User: What is the starting design, and how does it sit?

Expert: It is an antibody Fv against a Caulobacteraceae heparinase II/III-like C-terminal domain-containing protein.

Target: MAIRFHLAPNVRATIARDQRSVLIQGPTTPAWWLRNDAAEVAIEHSVHYEDGLPRQTSQVVLRARAPAGAGARIRWKLAQVPPQA

Starting design: VH: EVQLVESGGGLIQPGGSLRLSCAASGLTVSDYFMHWVRQAPGKGLEWVSVLINTGNTYYADSVKGRFTISRNNSKNTLYLQMNSLRAEDTAIYYCARGKNLGLDSWGQGTLVTVSS VL: DIQMTQSPSSVSASVGDRVTITCRASQGIDFDLAWYQQKPGKAPQLLIYATDKLQSGVPPRFSGSGSGTDFTLTITSLQPEDFASYYCQQDSGGPRVTFGGGTKVEIK

The two are predicted to dock like this:
């Protein structure tokens, strides 16, 4: 099972090595954390069509592992990054 | 094997300063959210501060303006600079790593006693 | 900040008993709840993250449940090594966290 978050072209996603929280930054503030309990998180290529023309972008991919005979579940939420203290 | 070792605790008078260190092995501190958590004698756990992998820092209201979290990546070490210490800062101070939505590795703590 | 109210503050139990500890958040925290065990003189250890996921090496007699504001840690068939203090922790205000007040599980 995979959940894919396709990003607009000016949006970046960054994951820390070995962490599941994904920082999502657009052209304006604030930034967001994509918090999740997925087994794997990846940044993959994607395409956004604007006025019938393709633009290169990214997607965040959350993957679950489904053990034999078990259902798969991925929980996620977006949380605003608070200002630095 | 992940290991976190705190040091720098001791006895200090109110208004004094201490710097705690947390030496890490088996992990790179800049890859993770790194936390300080304290526990006053006979009391529960109290979150103190976090340094996240982007370099941003956050503090509990009770220590904001007095404590500073930082790291030295070449030494793979997390620090807590504690200024203007008060009696209520007396506690065991733990260093902990945040991973997979939990604090999954903890040091054994260093005792800070603030007393006249 | 999000307040975490943990109850009971202590419980007396015997080996083999089922023990239930609750934690209530002052506002919705979705699934961002962890549970920790702490034995006297030792650092806390992570038991459960994301409400109901067992940390590696944690025995299956520990389980977590709940959502939103109300969360439960259950120990089925209490063992001698389970006499300890237990803390819940929210991480929904991330990166800021809050702990519950703790529950001491004691020998009856």
């Amino acid at each position: 099972m995979a959940i894919r978050f396709h990003l607009a072209p000016n949006v970046r996603a960054t994951i820390a090595r070995d962490q599941r929280s994904v920082l999502i930054q657009g052209p304006t503030t604030p930034a967001w954390w994509l918090r999740n309990d997925a087994a794997e998180v990846a940044i993959e290529h994607s395409v956004h069509y604007e006025d019938g023309l393709p633009r290169q972008t990214s997607q965040v991919v959350l993957r679950a592992r489904a053990p034999a005979g078990a259902g798969a579940r991925i929980r996620w939420k977006l949380a605003q990054v608070p200002p630095q203290a | 094997e992940v290991q976190l070792v705190e040091s720098g605790g001791g006895l200090i008078q109110p208004g004094g300063s201490l710097r705690l260190s947390c030496a890490a092995s088996g992990l790179t501190v800049s890859d993770y959210f790194m936390h300080w958590v304290r526990q006053a004698p006979g009391k529960g756990l109290e979150w103190v501060s976090v340094l996240i992998n982007t370099g941003n820092t956050y503090y509990a209201d009770s220590v904001k303006g007095r404590f500073t979290i930082s790291r030295n990546n070449s030494k793979n070490t997390l620090y807590l600079q504690m200024n203007s210490l008060r009696a209520e800062d007396t506690a065991i101070y733990y260093c902990a790593r945040g991973k997979n939505l939990g604090l999954d590795s903890w040091g054994q703590g260093t005792l800070v006693t603030v007393s006249s | 900040d999000i307040q975490m109210t943990q109850s009971p503050s202590s419980v007396s139990a015997s080996v083999g008993d089922r023990v239930t500890i609750t934690c209530r958040a002052s506002q919705g925290i979705d699934f961002d709840l962890a549970w920790y065990q702490q034995k006297p003189g030792k650092a806390p250890q992570l038991l459960i993250y994301a409400t109901d996921k067992l940390q590696s090496g944690v025995p299956p007699r520990f389980s977590g449940s709940g959502s939103g504001t109300d969360f439960t840690l259950t120990i089925t068939s209490l063992q001698p090594e389970d006499f300890a203090s237990y803390y819940c922790q929210q991480d929904s205000g991330g990166p800021r966290v809050t702990f519950g007040g703790g529950t001491k599980v004691e020998i009856k």

Nothing here has been made or assayed; structures and outcomes are all computed. Numbering is sequential along each chain, and residues without VH or VL are the target's.

VL carboxylates pair with Arg35, Arg73, Arg75 and Lys77, while VH covers Trp33 and reaches Arg17, Asp18 and Pro82. Each round is compared with the parent, the best design so far.

User: The first round combines VH Tyr32Glu, VH Leu101Trp and VL Asp52Glu. Originally, these positions respectively hydrogen-bond to Asp18, graze Arg35 and Asn36, and pair with Arg73 and Arg75. Which way does binding move?

Expert: Predicted binding deteriorates. VL Glu52 keeps both salt bridges and VH Trp101 bonds to Asn36's backbone, but VH Glu32 loses the Asp18 bond, perhaps through charge repulsion.

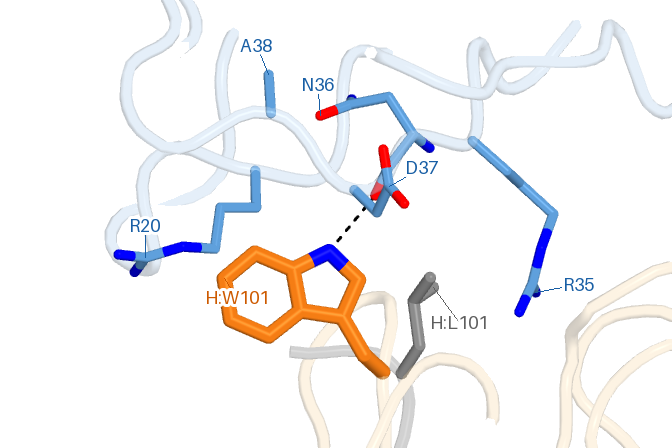
VH Leu101Trp near Arg35 and Asn36, with the old side chain gray, the new orange and target residues blue. The close-ups each come from a single predicted structure, whose polar contacts are dashed; the text follows the consensus of the predictions, so the two can differ.

User: VH Asn56 rests on Gln84, and VL Asp52 bridges two arginines. Should VH Asn56Gln with VL Asp52Gly leave binding intact?

Expert: No, it is predicted to worsen greatly, with no reliable pose. Losing the carboxylate between Arg73 and Arg75 is a plausible cause.

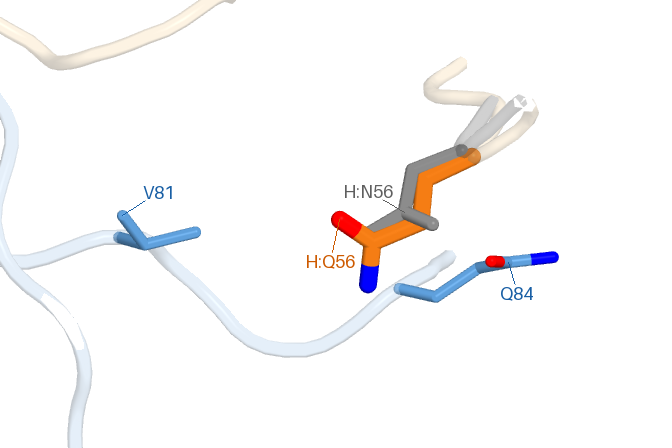
VH Asn56Gln near Val81 and Gln84, overlaid on the parent's pose.

User: VH Thr57 skims Gln84, VH Gly98 lacks steady contact, and VL Phe31 lies against Arg75 and Trp76. Can VH Thr57Trp, VH Gly98Leu and VL Phe31Val out-bind the parent?

Expert: No, the prediction falls far short, and placement is uncertain. Either the lost ring or the added bulk could be responsible.

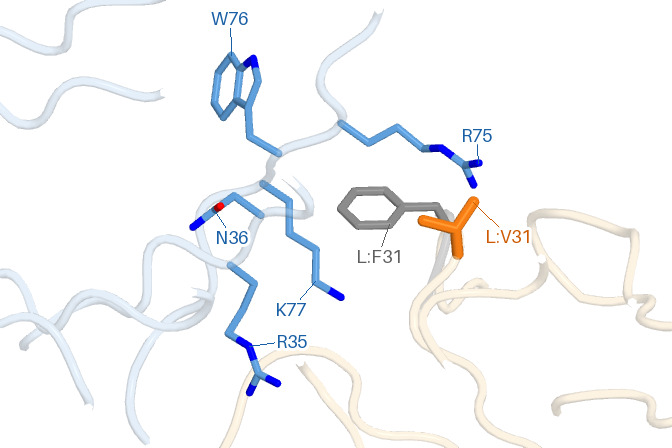
VL Phe31Val near Arg75 and Trp76.

User: VL Asp30 pairs with Lys77, and VL Thr51 brushes Arg75. Could VL Asp30Glu with VL Thr51Asn boost affinity?

Expert: No, predicted affinity stays about level. The salt bridge survives and VL Asn51 remains peripheral, suggesting either acid can serve Lys77. The parent stays.

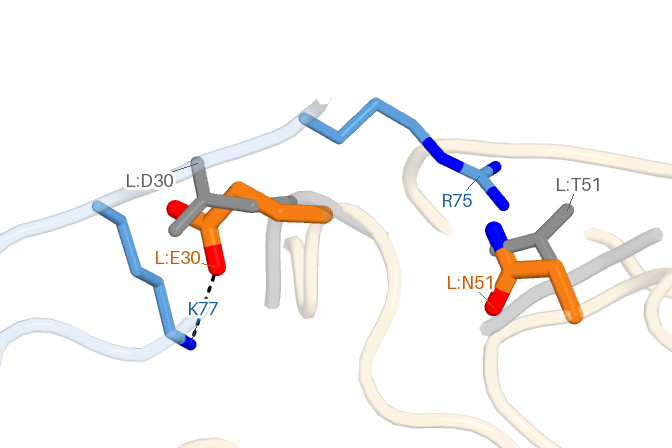
VL Asp30Glu and VL Thr51Asn near Arg75 and Lys77.

User: VL Asp30Ile, VL Asp52Ser and VL Pro95Leu replace two salt-bridging acids and a proline touching Pro82. Which direction does binding take?

Expert: Sharply downward in the prediction, without a dependable pose. Stripping two acids from a basic surface probably hurts, though proline's rigidity may matter too.

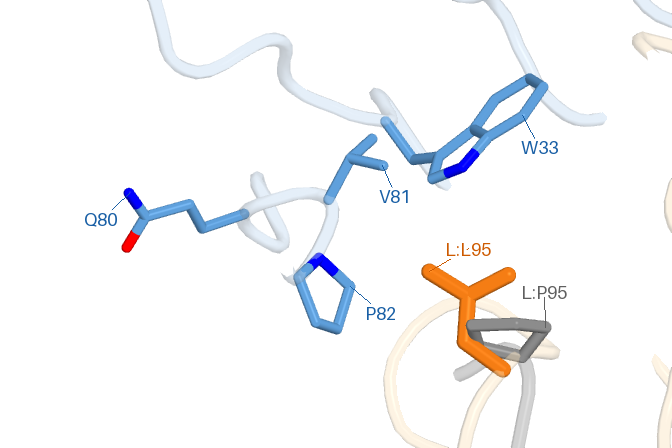
VL Pro95Leu near Val81 and Pro82.

User: VH Tyr58 stacks on Pro82 and bonds to its backbone, VH Leu101 grazes Arg35, and VL Phe31 meets Arg75 and Trp76. Do VH Tyr58Val, VH Leu101Asp and VL Phe31Tyr change binding?

Expert: Yes, much for the worse as modelled, leaving the pose unresolved. Valine may be too short to reach Pro82, but no replacement is isolated.

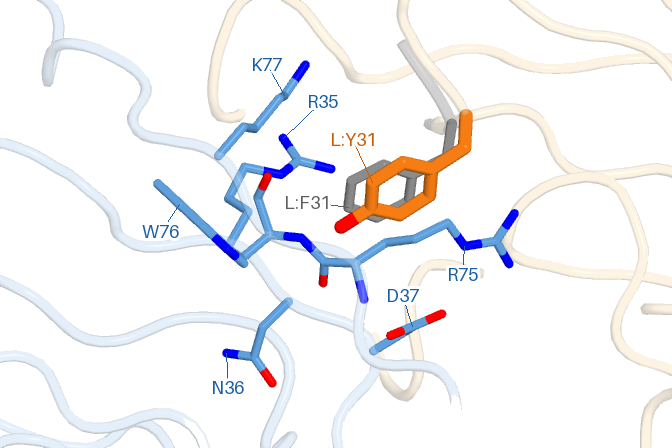
VL Phe31Tyr near Arg75 and Trp76.

User: VH Asn53 hardly reaches Ala16 and Trp33, VL Asp32 bridges Arg35 and Lys77, and VL Gly94 skims Pro82. Can VH Asn53Phe, VL Asp32Glu and VL Gly94Met beat the parent?

Expert: Yes, they are predicted to, and all carry forward. VH Phe53 packs against Ala16 and Trp33, VL Met94 against Trp33 and Arg35, and VL Glu32 keeps both bridges. Together they probably bury more nonpolar surface without sacrificing charge pairing.

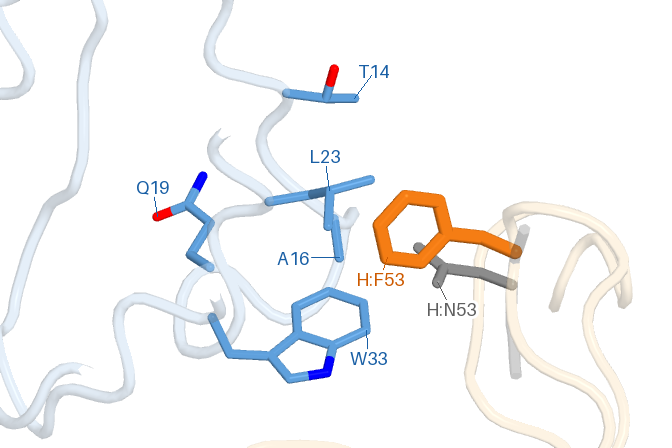
VH Asn53Phe near Ala16 and Trp33.

User: VH Phe33 touches Trp33, VH Thr57 now bonds to Gln84, and VL Glu32 holds Arg35 and Lys77. Could VH Phe33Tyr, VH Thr57Val and VL Glu32Trp raise affinity?

Expert: No, predicted affinity falls. VH Tyr33 bonds to Ser21 and the VH Val57 backbone to Gln84 and Ala85, while VL Trp32 lies against Arg35 and Asn36. These gains apparently cannot repay the lost salt bridges and ring contact with Trp33.

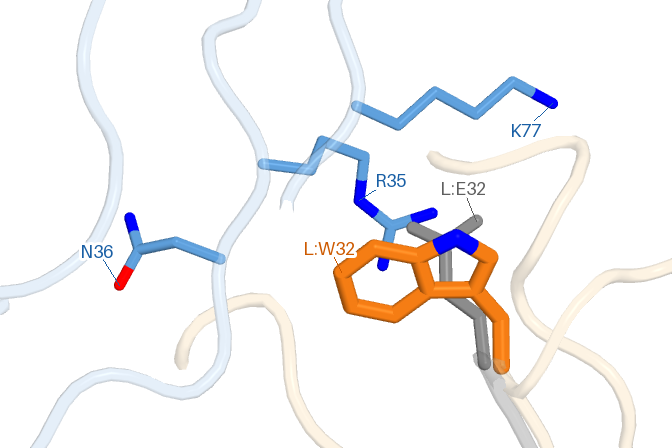
VL Glu32Trp near Arg35, Asn36 and Lys77.

User: VL Phe31 contacts Arg75 and Trp76, VL Lys53 pairs with Asp37, and VL Asp91 with Arg35. Where do VL Phe31Gln, VL Lys53Arg and VL Asp91Trp send binding?

Expert: Steeply down in the prediction, with no trustworthy pose. Removing both an aromatic contact and an acid serving Arg35 may explain it.

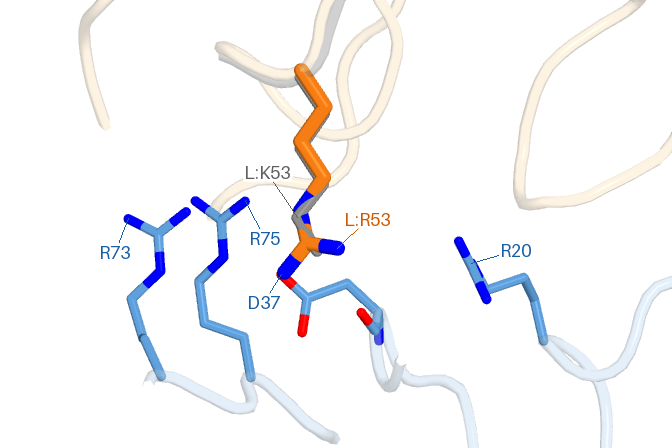
VL Lys53Arg near Asp37, Arg73 and Arg75, overlaid on the parent's pose.

User: VH Tyr58 grips Pro82, and VH Leu101 now touches Arg20. Should VH Tyr58Phe with VH Leu101Tyr preserve binding?

Expert: No, modelled binding weakens. VH Tyr101 reaches Arg35 and Asn36, but VH Phe58 loses steady contact, hinting that the hydroxyl helps seat the ring.

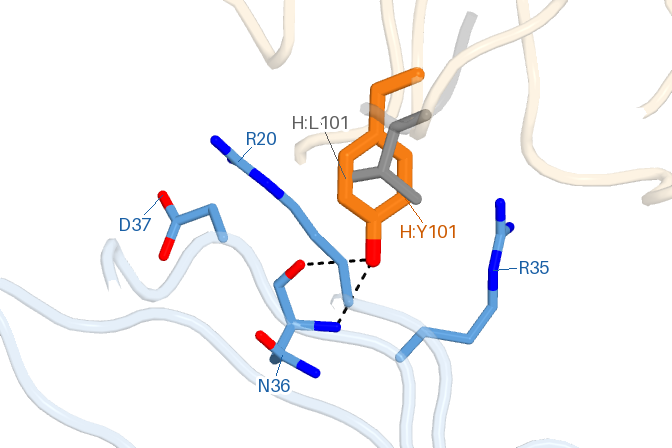
VH Leu101Tyr near Arg20, Arg35 and Asn36.

User: VH Thr57 bonds to Gln84, and VH Asn100 brushes Asp18 and Arg20. Can VH Thr57Ser with VH Asn100Leu outdo the parent?

Expert: No, the prediction is roughly a tie, so the parent stays. VH Leu100 settles against Arg20 and Arg35 while VH Ser57 loses the bond, possibly an even trade.

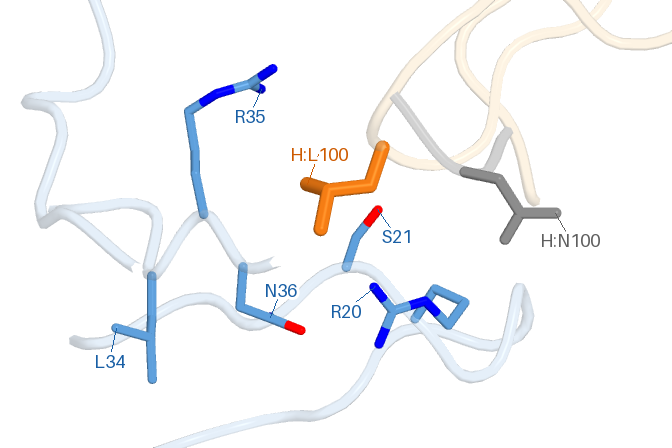
VH Asn100Leu near Arg20 and Arg35, with the parent overlaid on the new pose.

User: VH Asp31 pairs with Arg17, VH Asn56 touches Gln84, and VL Lys53 pairs with Asp37. Could VH Asp31Asn, VH Asn56Gln and VL Lys53Arg strengthen binding?

Expert: No, computed binding holds about level, and none is kept. The Arg17 bridge goes, VH Gln56 still touches Gln84, and VL Arg53 retains Asp37 but approaches the like-charged Arg73 and Arg75. Tolerance of those last two suggests their companions drove the earlier collapses.

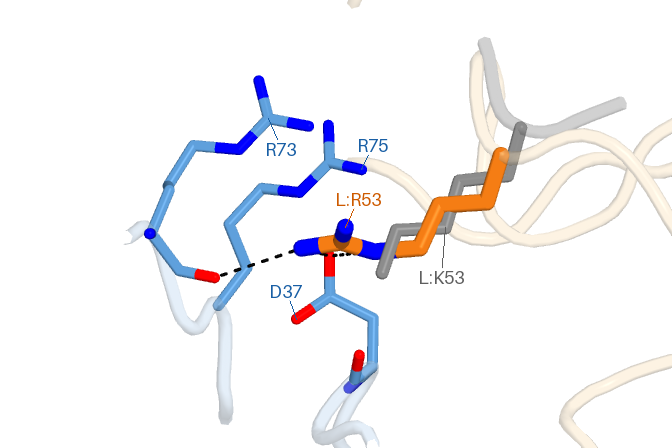
VL Lys53Arg near Asp37, Arg73 and Arg75.

User: VH Ile52 rests on Trp33, and VL Phe31 on Arg75 and Trp76. Which way do VH Ile52Trp and VL Phe31Tyr shift binding?

Expert: Neither way appreciably, as predicted, so the parent remains. VH Trp52 adds Val81 and Pro82, and VL Tyr31 bonds to Arg75's backbone. The contacts don't explain the absent gain.

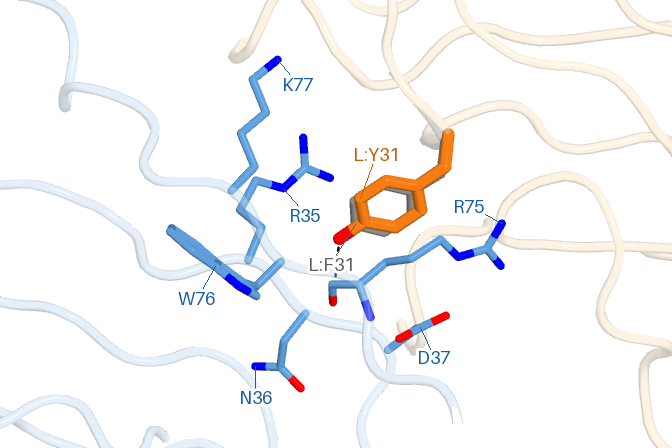
VL Phe31Tyr beside Arg75 and Trp76.

User: Now VH Ile52Trp, again at Trp33, joins VL Lys53Tyr, which replaces Asp37's salt-bridge partner. Should binding change?

Expert: Yes, for the better in the prediction, and both carry forward. VH Trp52 spans Trp33 and Val81, and VL Tyr53 hydrogen-bonds to Asp37. Tyrosine may help by engaging that acid without placing positive charge near Arg73 and Arg75, though tryptophan could contribute.

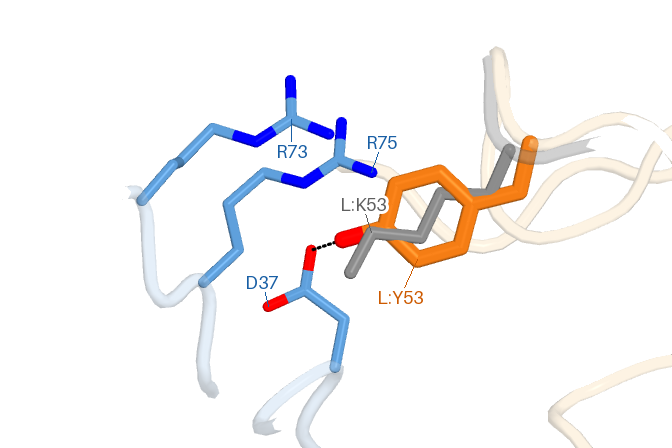
VL Lys53Tyr near Asp37, Arg73 and Arg75.

User: VH Lys99 lies against Asp18, and VH Leu103 has no steady contact. Can VH Lys99Phe with VH Leu103Phe surpass the parent?

Expert: Yes, predicted binding improves, making this the new parent. VH Phe99 still touches Asp18 and VH Phe103 stays off the target, so contacts offer no explanation. Firmer packing of the CDR-H3 loop is one possibility.

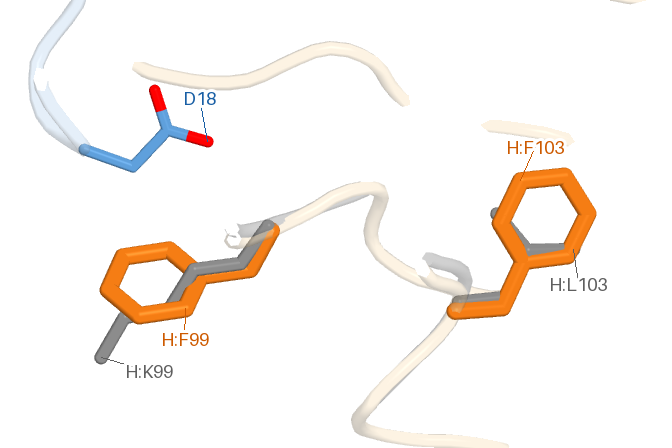
VH Lys99Phe and VH Leu103Phe, shown with Asp18.

User: VH Tyr58 sits on Pro82, and VL Tyr53 bonds to Asp37. Could VH Tyr58Ile with VL Tyr53Asp boost affinity?

Expert: No, expected affinity drops. VH Ile58 loses Pro82, and VL Asp53 gains a bridge to Arg75 but sits near the like-charged Asp37. Either change could be costly.

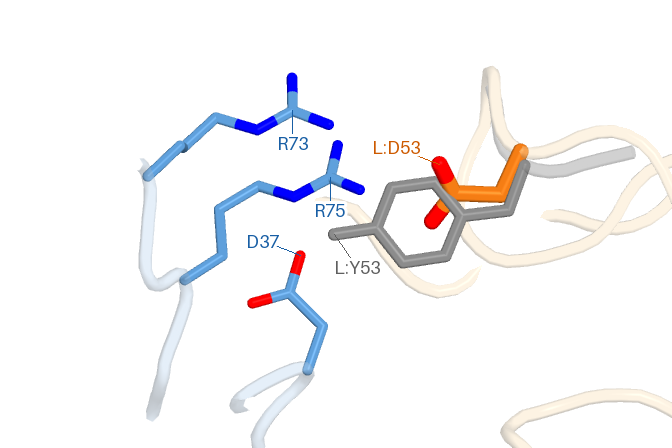
VL Tyr53Asp near Asp37, Arg73 and Arg75.

User: VH Trp52 covers Trp33 and Val81, and VH Tyr58 covers Pro82. Which way does binding go with VH Trp52Ile and VH Tyr58Leu?

Expert: Downward, as computed. VH Ile52 keeps only Trp33 and VH Leu58 makes no lasting contact, suggesting that smaller aliphatic groups cannot span this patch.

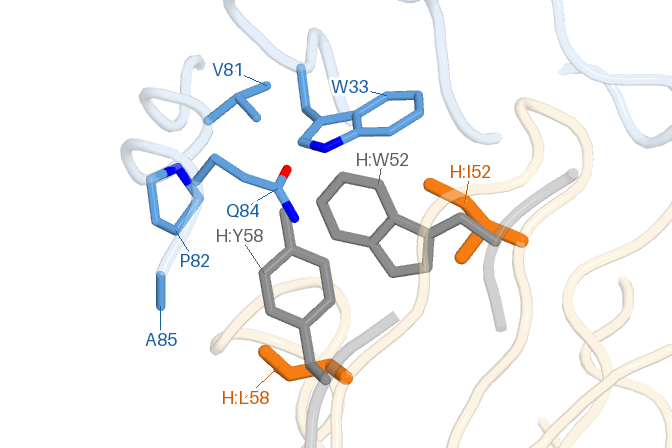
VH Trp52Ile and VH Tyr58Leu near Trp33, Val81 and Pro82.

User: Which design is best overall?

Expert: The one carrying VH Ile52Trp, VH Asn53Phe, VH Lys99Phe, VH Leu103Phe, VL Asp32Glu, VL Lys53Tyr and VL Gly94Met. It is predicted to bind far better than the start, with a confidently modelled interface.

Final design: VH: EVQLVESGGGLIQPGGSLRLSCAASGLTVSDYFMHWVRQAPGKGLEWVSVLWFTGNTYYADSVKGRFTISRNNSKNTLYLQMNSLRAEDTAIYYCARGFNLGFDSWGQGTLVTVSS VL: DIQMTQSPSSVSASVGDRVTITCRASQGIDFELAWYQQKPGKAPQLLIYATDYLQSGVPPRFSGSGSGTDFTLTITSLQPEDFASYYCQQDSGMPRVTFGGGTKVEIK

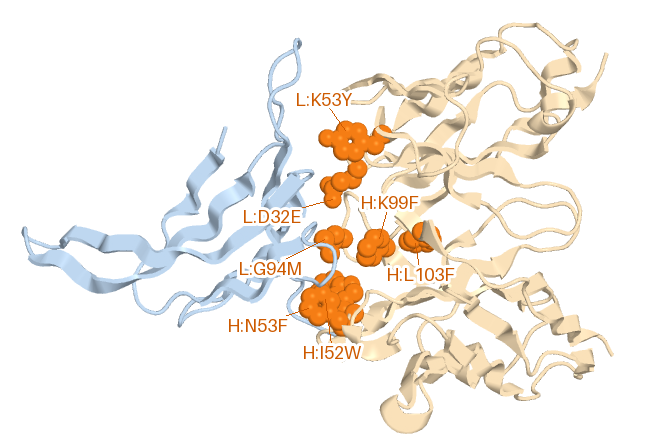
The final complex, with the target pale blue, the binder pale orange and side chains differing from the start as orange spheres.

User: What does this target want from a binder?

Expert: The predictions favor acids at VL positions 30, 32, 52 and 91, facing Arg35, Arg73, Arg75 and Lys77, with an aromatic ring at VL 31. Around Trp33 they favor large hydrophobic groups: VH Phe33, VH Trp52, VH Phe53 and VL Met94. VH Tyr58 suits Pro82, neutral VL Tyr53 suits Asp37 and its basic neighbors, and the phenylalanines at VH 99 and 103 help as a pair.

They disfavor removing those VL acids or replacing VH Tyr58, and every variant lacking a ring at VL 31 fares badly. Because replacements come in groups, these recurring patterns are firmer than any verdict on a single residue.